# Side-chain swaps in a minibinder against a Roseobacteraceae helix-turn-helix protein

A phenylalanine on a loop of the target, a helix-turn-helix domain protein from Roseobacteraceae, sits amid several side chains of a 67-residue minibinder. Nothing here is measured: all structures and binding effects are computed.

Target sequence: MTMALPFLSVTDCARHFSFSERTVYEMIKSGELRAEKFGSYLIAWPDAWACEQGPVPRPELYMRYMSDLLSRQALARRSGRSLRTVDRWLDSGLPTRNVRASVRVNPVDAAEWLRGKYGTSIRLNRLLACGTAPPVPQNA

Starting binder sequence: MLEEILKRFKKASDESADRLLKKAIDFSIDFGKYNPEGSSENREFLKAMLKLYEKRKKKKKKKKKKK

A model of the two together, with the target as the first chain:
């Protein structure tokens, strides 16, 4: 997805949160996630971001925060590190955007933090190979 | 993908569709303001959404005035 569509399907939202569709439906039914039923459910991006523990992004940051969130396991796989290493990063202040008490990490936030901590000694290309948003320029 | 979304709005006749259409327009205006290099497709989508929104708004106004 290289375009800024204004809303998510349940399938898109599940992929973005790294949840099952069942969990997204539960969030809608409980009122935790605002959605409009229009044939199927559609979720506006600000309403999805409101479920994340973090600020709703300003428009200049929309593309960054439209990136699919990473679970601990996904972050470990994409960084090429163990879950123990990811947990050490979390303990050291790696930024999160947790949803429903599940640990979730924006890949651009993670890449930026890891670059700042480890410099060029860590490979970040896999973190930014997400299929839902354009790559964000990396700062040295 | 844009055409599929626009087809759904063209077929819809309820207030949920109007709310979604307004949310989509507002998002696309804000997105386009701050992301100009990706804007050609966004502008075409925004134009189509505005056209539908105004058409539906006129339709509702016309119904409201008739006796």

That phenylalanine is target F38. The site also includes target P6 and F7 and a helical stretch around P59 to M66. Each mutant carries swaps in the binder and is compared with the template, the best design so far, initially the starting binder.

## 1. M1L and D30R

Binder M1, at the N-terminus, touches target L5, and D30, in helix 2, touches target P59. According to the structural model, the pair leaves binding unaffected, so the template stays. Both replacements keep those partners, and position 30 seems to tolerate charge reversal.

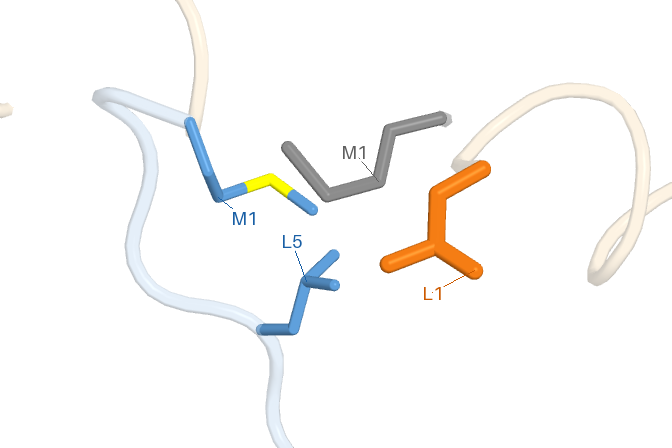
M1L near target M1 and L5, with the old side chain gray, the new one orange and target residues blue. Dashes in these pictures mark polar contacts in a single prediction; only those that persist from model to model count as bonds in the text.

## 2. M1W and F9M

Binder M1 meets target L5, while F9, in helix 1, lies against target F7 and F38. The mutant is predicted to perform like the template and is set aside. W1 also reaches target L42, while M9 keeps only F7; gain and loss may cancel.

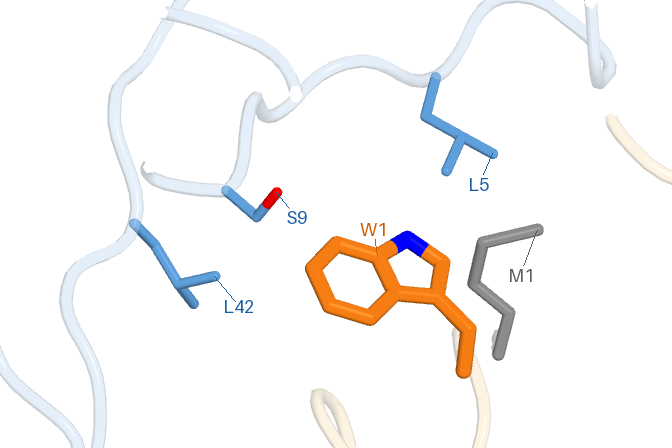
M1W near target L5, S9 and L42, with the old binder laid onto the new pose.

## 3. A24G and N35Y

Binder A24, in helix 2, contacts target P6 and F7; N35, in the following loop, contacts target M63. Predicted binding is much higher, and this mutant becomes the template.

Y35 rests on target M63 and hydrogen-bonds to the backbone of E60, Y62 and M63. G24 only grazes its former partners, while binder F9, F45 and M49 gain contacts with target L42, F7 and P6, respectively. Glycine may allow closer seating while tyrosine anchors the loop, but neither swap is tested alone.

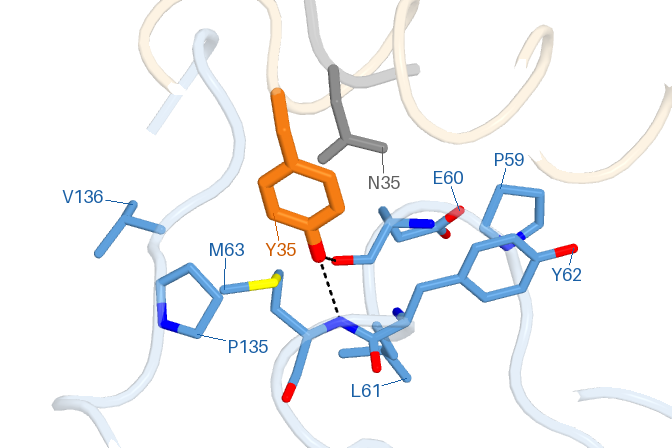
N35Y beside target P59 to M63.

## 4. F9M and Y34F

Binder F9 touches target F7, F38 and L42; Y34, in helix 2, touches target P59 and E60. The prediction is that binding holds steady, and neither swap is kept. F34 retains both partners, suggesting that the hydroxyl is dispensable. M9 keeps only F7, possibly offset by new contacts from binder S16, R19 and D30.

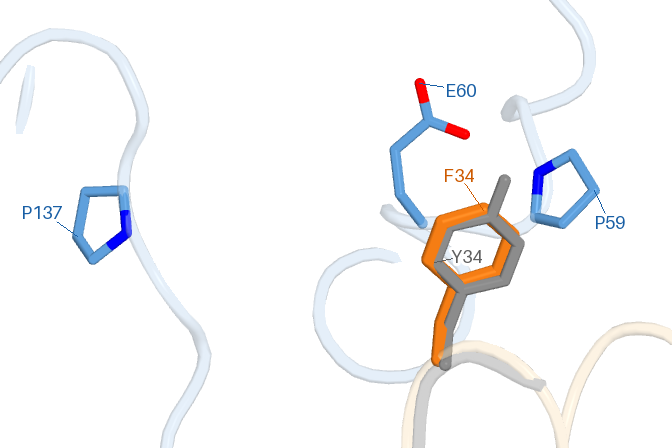
Y34F with target P59, E60 and P137.

## 5. D30Q and P36D

Binder D30 borders target P59, while the loop residue P36 has no lasting target contact. The swaps appear inconsequential for predicted binding and are dropped. Q30 adds target Y62 to no evident advantage, and D36 remains unengaged.

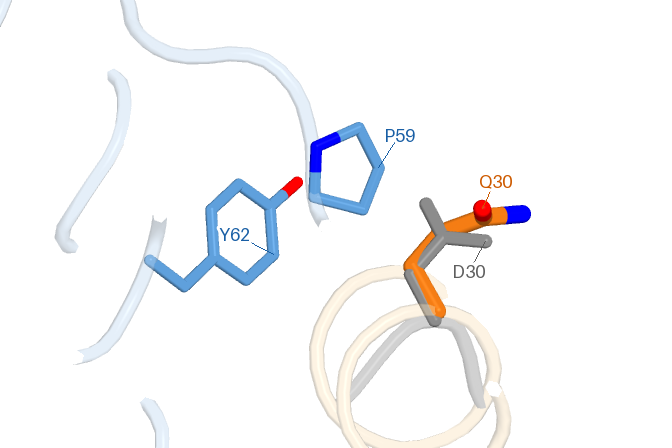
D30Q with target P59 and Y62.

## 6. F9Y and A17Y

Binder F9 meets target F7, F38 and L42, and A17, in helix 2, also meets F38. According to the model, this pair greatly decreases binding, so the template stands. Both tyrosines touch F38, but Y9 loses F7 and L42, and binder M49 leaves target P6. Added bulk and polar hydroxyls may disrupt the hydrophobic fit.

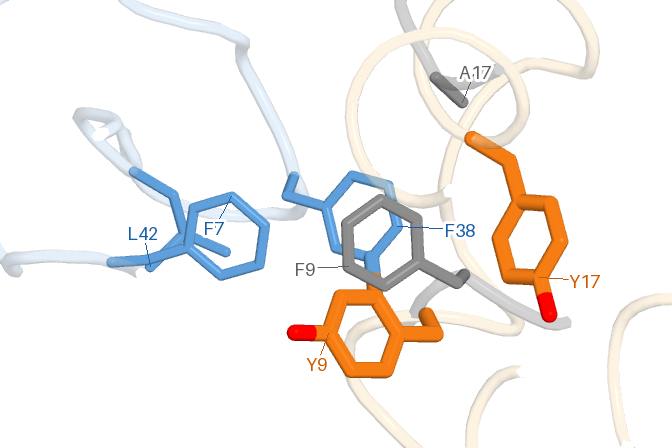
F9Y and A17Y around target F7, F38 and L42.

## 7. N42A

Binder N42, in helix 3, makes no persistent target contact. The mutant's computed performance matches that of the template, which is retained. A42 is equally unengaged. Binder F9 loses target F38 and Y35 loses its bond to target Y62, apparently at little cost.

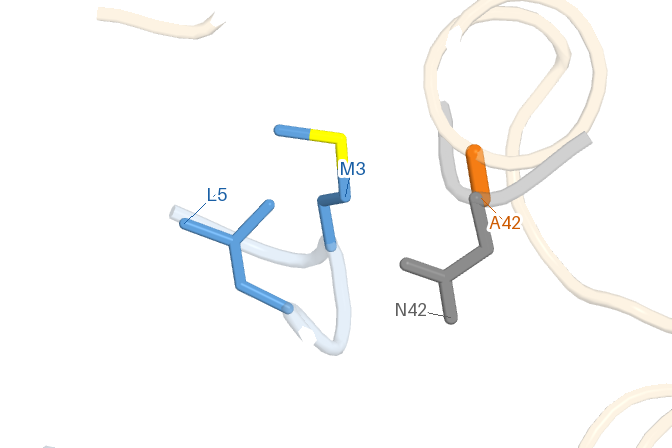
N42A near target M3 and L5.

## 8. R8K

Binder R8, in helix 1, leans on target F38 and hydrogen-bonds to S40. For R8K, predicted binding is steady, and the swap is not adopted. Lysine, also long and positively charged, reproduces both interactions, although binder F9 again loses F38.

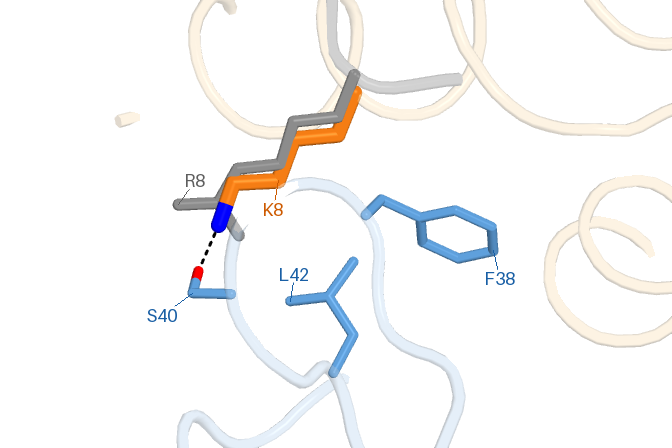
R8K with target F38, S40 and L42.

## 9. F9Y

Binder F9, which contacts target F7, F38 and L42, is now swapped alone. Binding is expected to deteriorate, so phenylalanine stays. Y9 keeps only F7, and binder A17 loses F38.

Methionine also keeps only F7 yet is tolerated in mutants 2 and 4, so the likelier problem is a hydroxyl crowding a nonpolar patch. The larger drop in mutant 6 suggests that A17Y adds a penalty there.

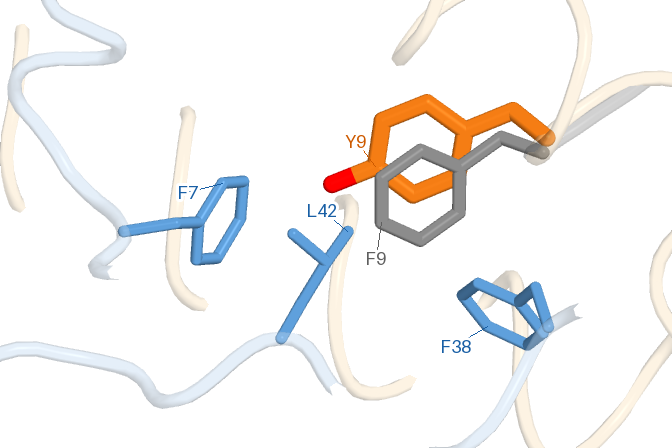
F9Y with target F7, F38 and L42.

## 10. R8A

Binder R8 touches target F38 and hydrogen-bonds to S40. R8A appears to make no difference to modelled binding and is not carried forward. Alanine still meets F38 but lacks the hydrogen bond, which therefore seems to contribute little in this template.

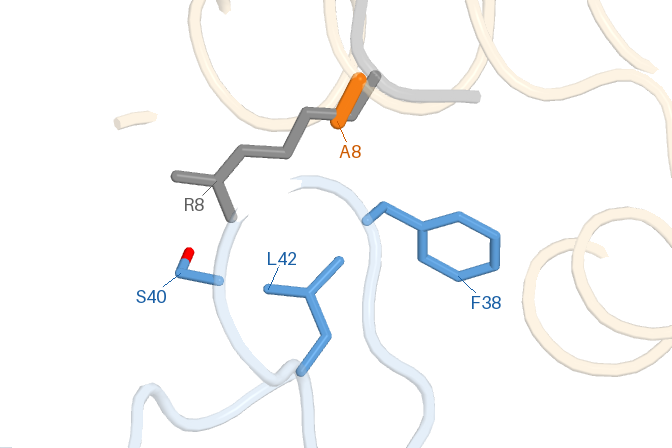
R8A with target F38, S40 and L42.

## 11. L20M

Binder L20, in helix 2, nestles among target F7, E36, F38 and L42. According to the model, L20M increases binding, and it enters the template. M20 keeps these neighbours and reaches target I43. Binder R19 gains a salt bridge to target E36, while S16 trades its hydrogen bond to E36 for simple contact. The longer, flexible methionine probably fills this largely hydrophobic hollow better than branched leucine.

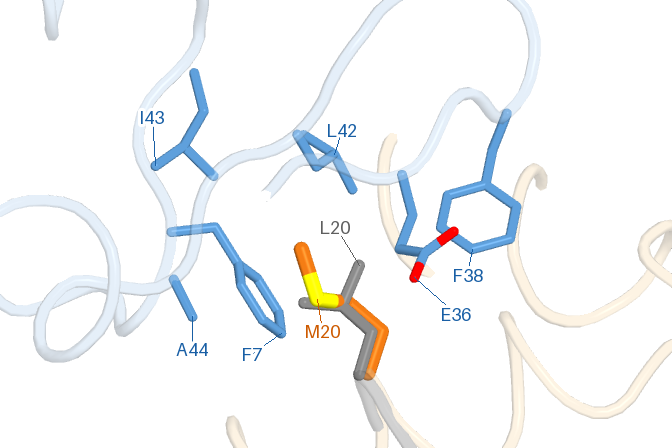
L20M among target F7, E36, F38, L42, I43 and A44.

## 12. A12G

Binder A12, in the loop between helices 1 and 2, abuts target F38. The mutant is predicted to outperform the template and replaces it. G12 only brushes target K37 and F38, but binder K11 now meets F38, and S16 regains its hydrogen bond to target E36. Binder M1, R8 and F9 each lose a contact. Glycine's backbone freedom may let the loop settle better around F38.

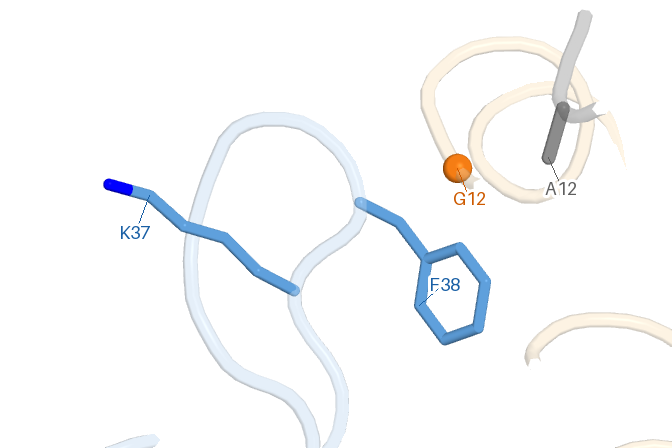
A12G beside target K37 and F38.

## 13. M49E

Binder M49, in helix 3, rests against target P6. For M49E, computed binding is level, and methionine is kept. Glutamate scarcely reaches P6, suggesting that this contact is peripheral.

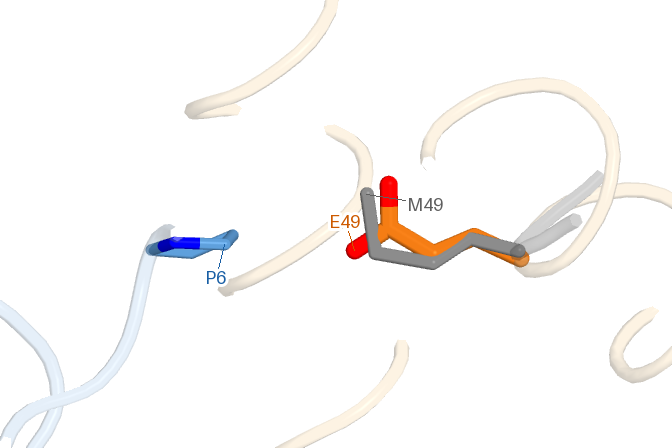
M49E near target P6.

## 14. L2N and R8A

Binder L2, in helix 1, has no stable target contact. R8 now hydrogen-bonds to the target's F38 backbone and to S40, and touches L42. The prediction is that binding deteriorates, so both swaps are discarded.

N2 grazes target L5, and A8 contacts only F38. Binder K11, S16 and M20 lose target F38, E36 and A44, respectively. R8A is neutral in mutant 10, but arginine may matter more now that it grips the target backbone. Alternatively, asparagine, a poor helix former, may unsettle helix 1; the pair cannot distinguish these explanations.

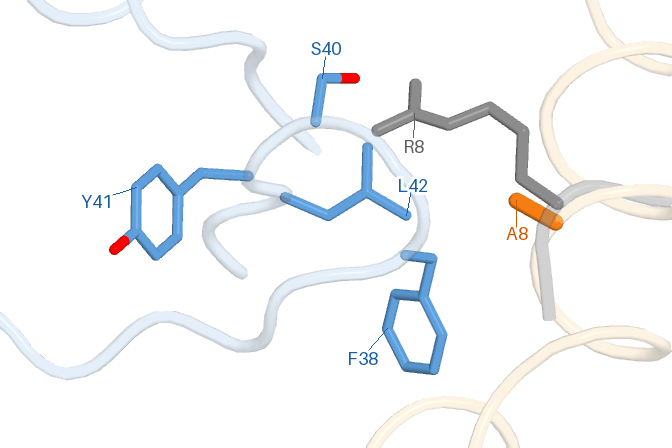
R8A with target F38, S40, Y41 and L42.

## 15. Y34A

Binder Y34 lies against target P59 and E60. Y34A appears inconsequential for predicted binding, and the template is unchanged. Alanine keeps P59 and loses E60, so even the ring seems optional here.

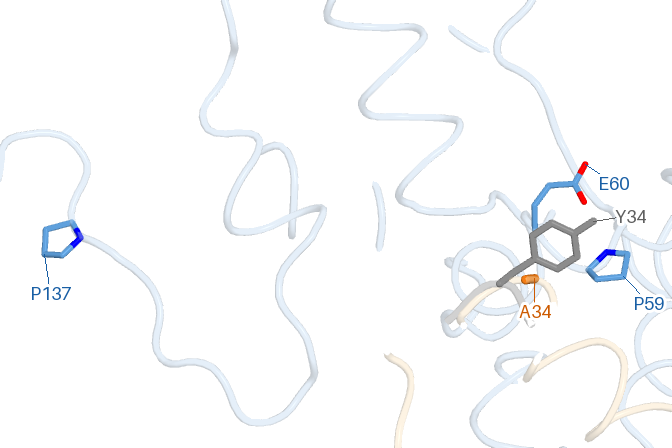
Y34A with target P59, E60 and P137.

## 16. K10A

Binder K10, in helix 1, has no sustained target contact. According to the model, K10A leaves binding unaffected, and lysine stays. Alanine makes no contact either, consistent with a position outside the interface.

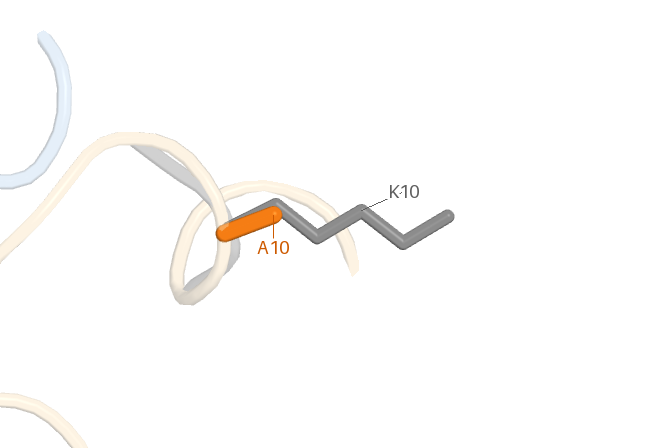
K10A, with no target residue close enough to be drawn.

## 17. Y35F

Binder Y35 touches target M63 and hydrogen-bonds to the backbone of E60, Y62 and M63. The mutant is predicted to perform like the template, so tyrosine remains. F35 lacks those bonds but lies against E60 and M63. Any benefit from this position therefore probably owes more to the ring than to the hydroxyl.

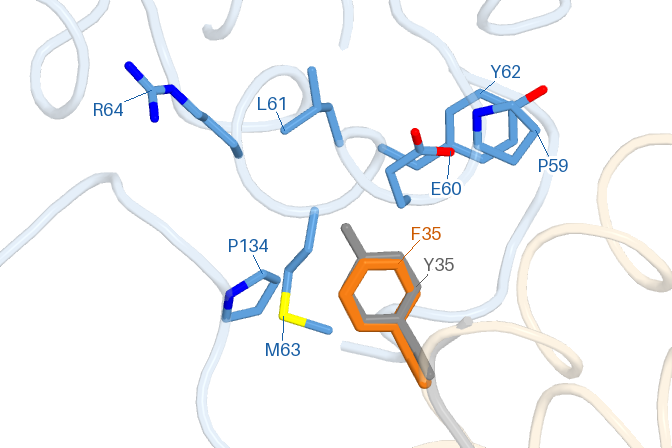
Y35F beside target P59 to R64.

## What this target wants from a binder

The best design carries A12G, L20M, A24G and N35Y. Its modelled interface is confident, and its predicted binding far exceeds that of the start.

Final binder sequence: MLEEILKRFKKGSDESADRMLKKGIDFSIDFGKYYPEGSSENREFLKAMLKLYEKRKKKKKKKKKKK

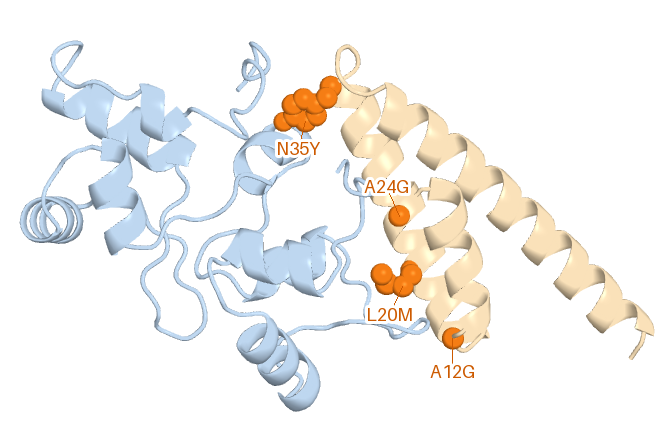
The final complex, with the target pale blue, the binder pale orange and side chains that differ from the start as orange spheres.

Around target F7 and F38, the predictions favor methionine at binder position 20, a nonpolar side chain at 9 and glycine at 12. Near target P6 and M63, they favor glycine at 24 together with an aromatic ring at 35, though the credit cannot be divided.

Binder F27 lies among target P6, W45, W49, Y62 and M66, supported by F31 and F45 on neighbouring nonpolar surfaces. Binder R19 and K23 form salt bridges with target E36 and D47. These positions are never varied, so their importance is inferred from contacts alone.

Binder positions 1, 10, 30, 34, 36, 42 and 49 tolerate the swaps tried. The predictions argue against tyrosine at 9, especially alongside tyrosine at 17, and against combining L2N with R8A once R8 bonds to the backbone of the target's F38 loop.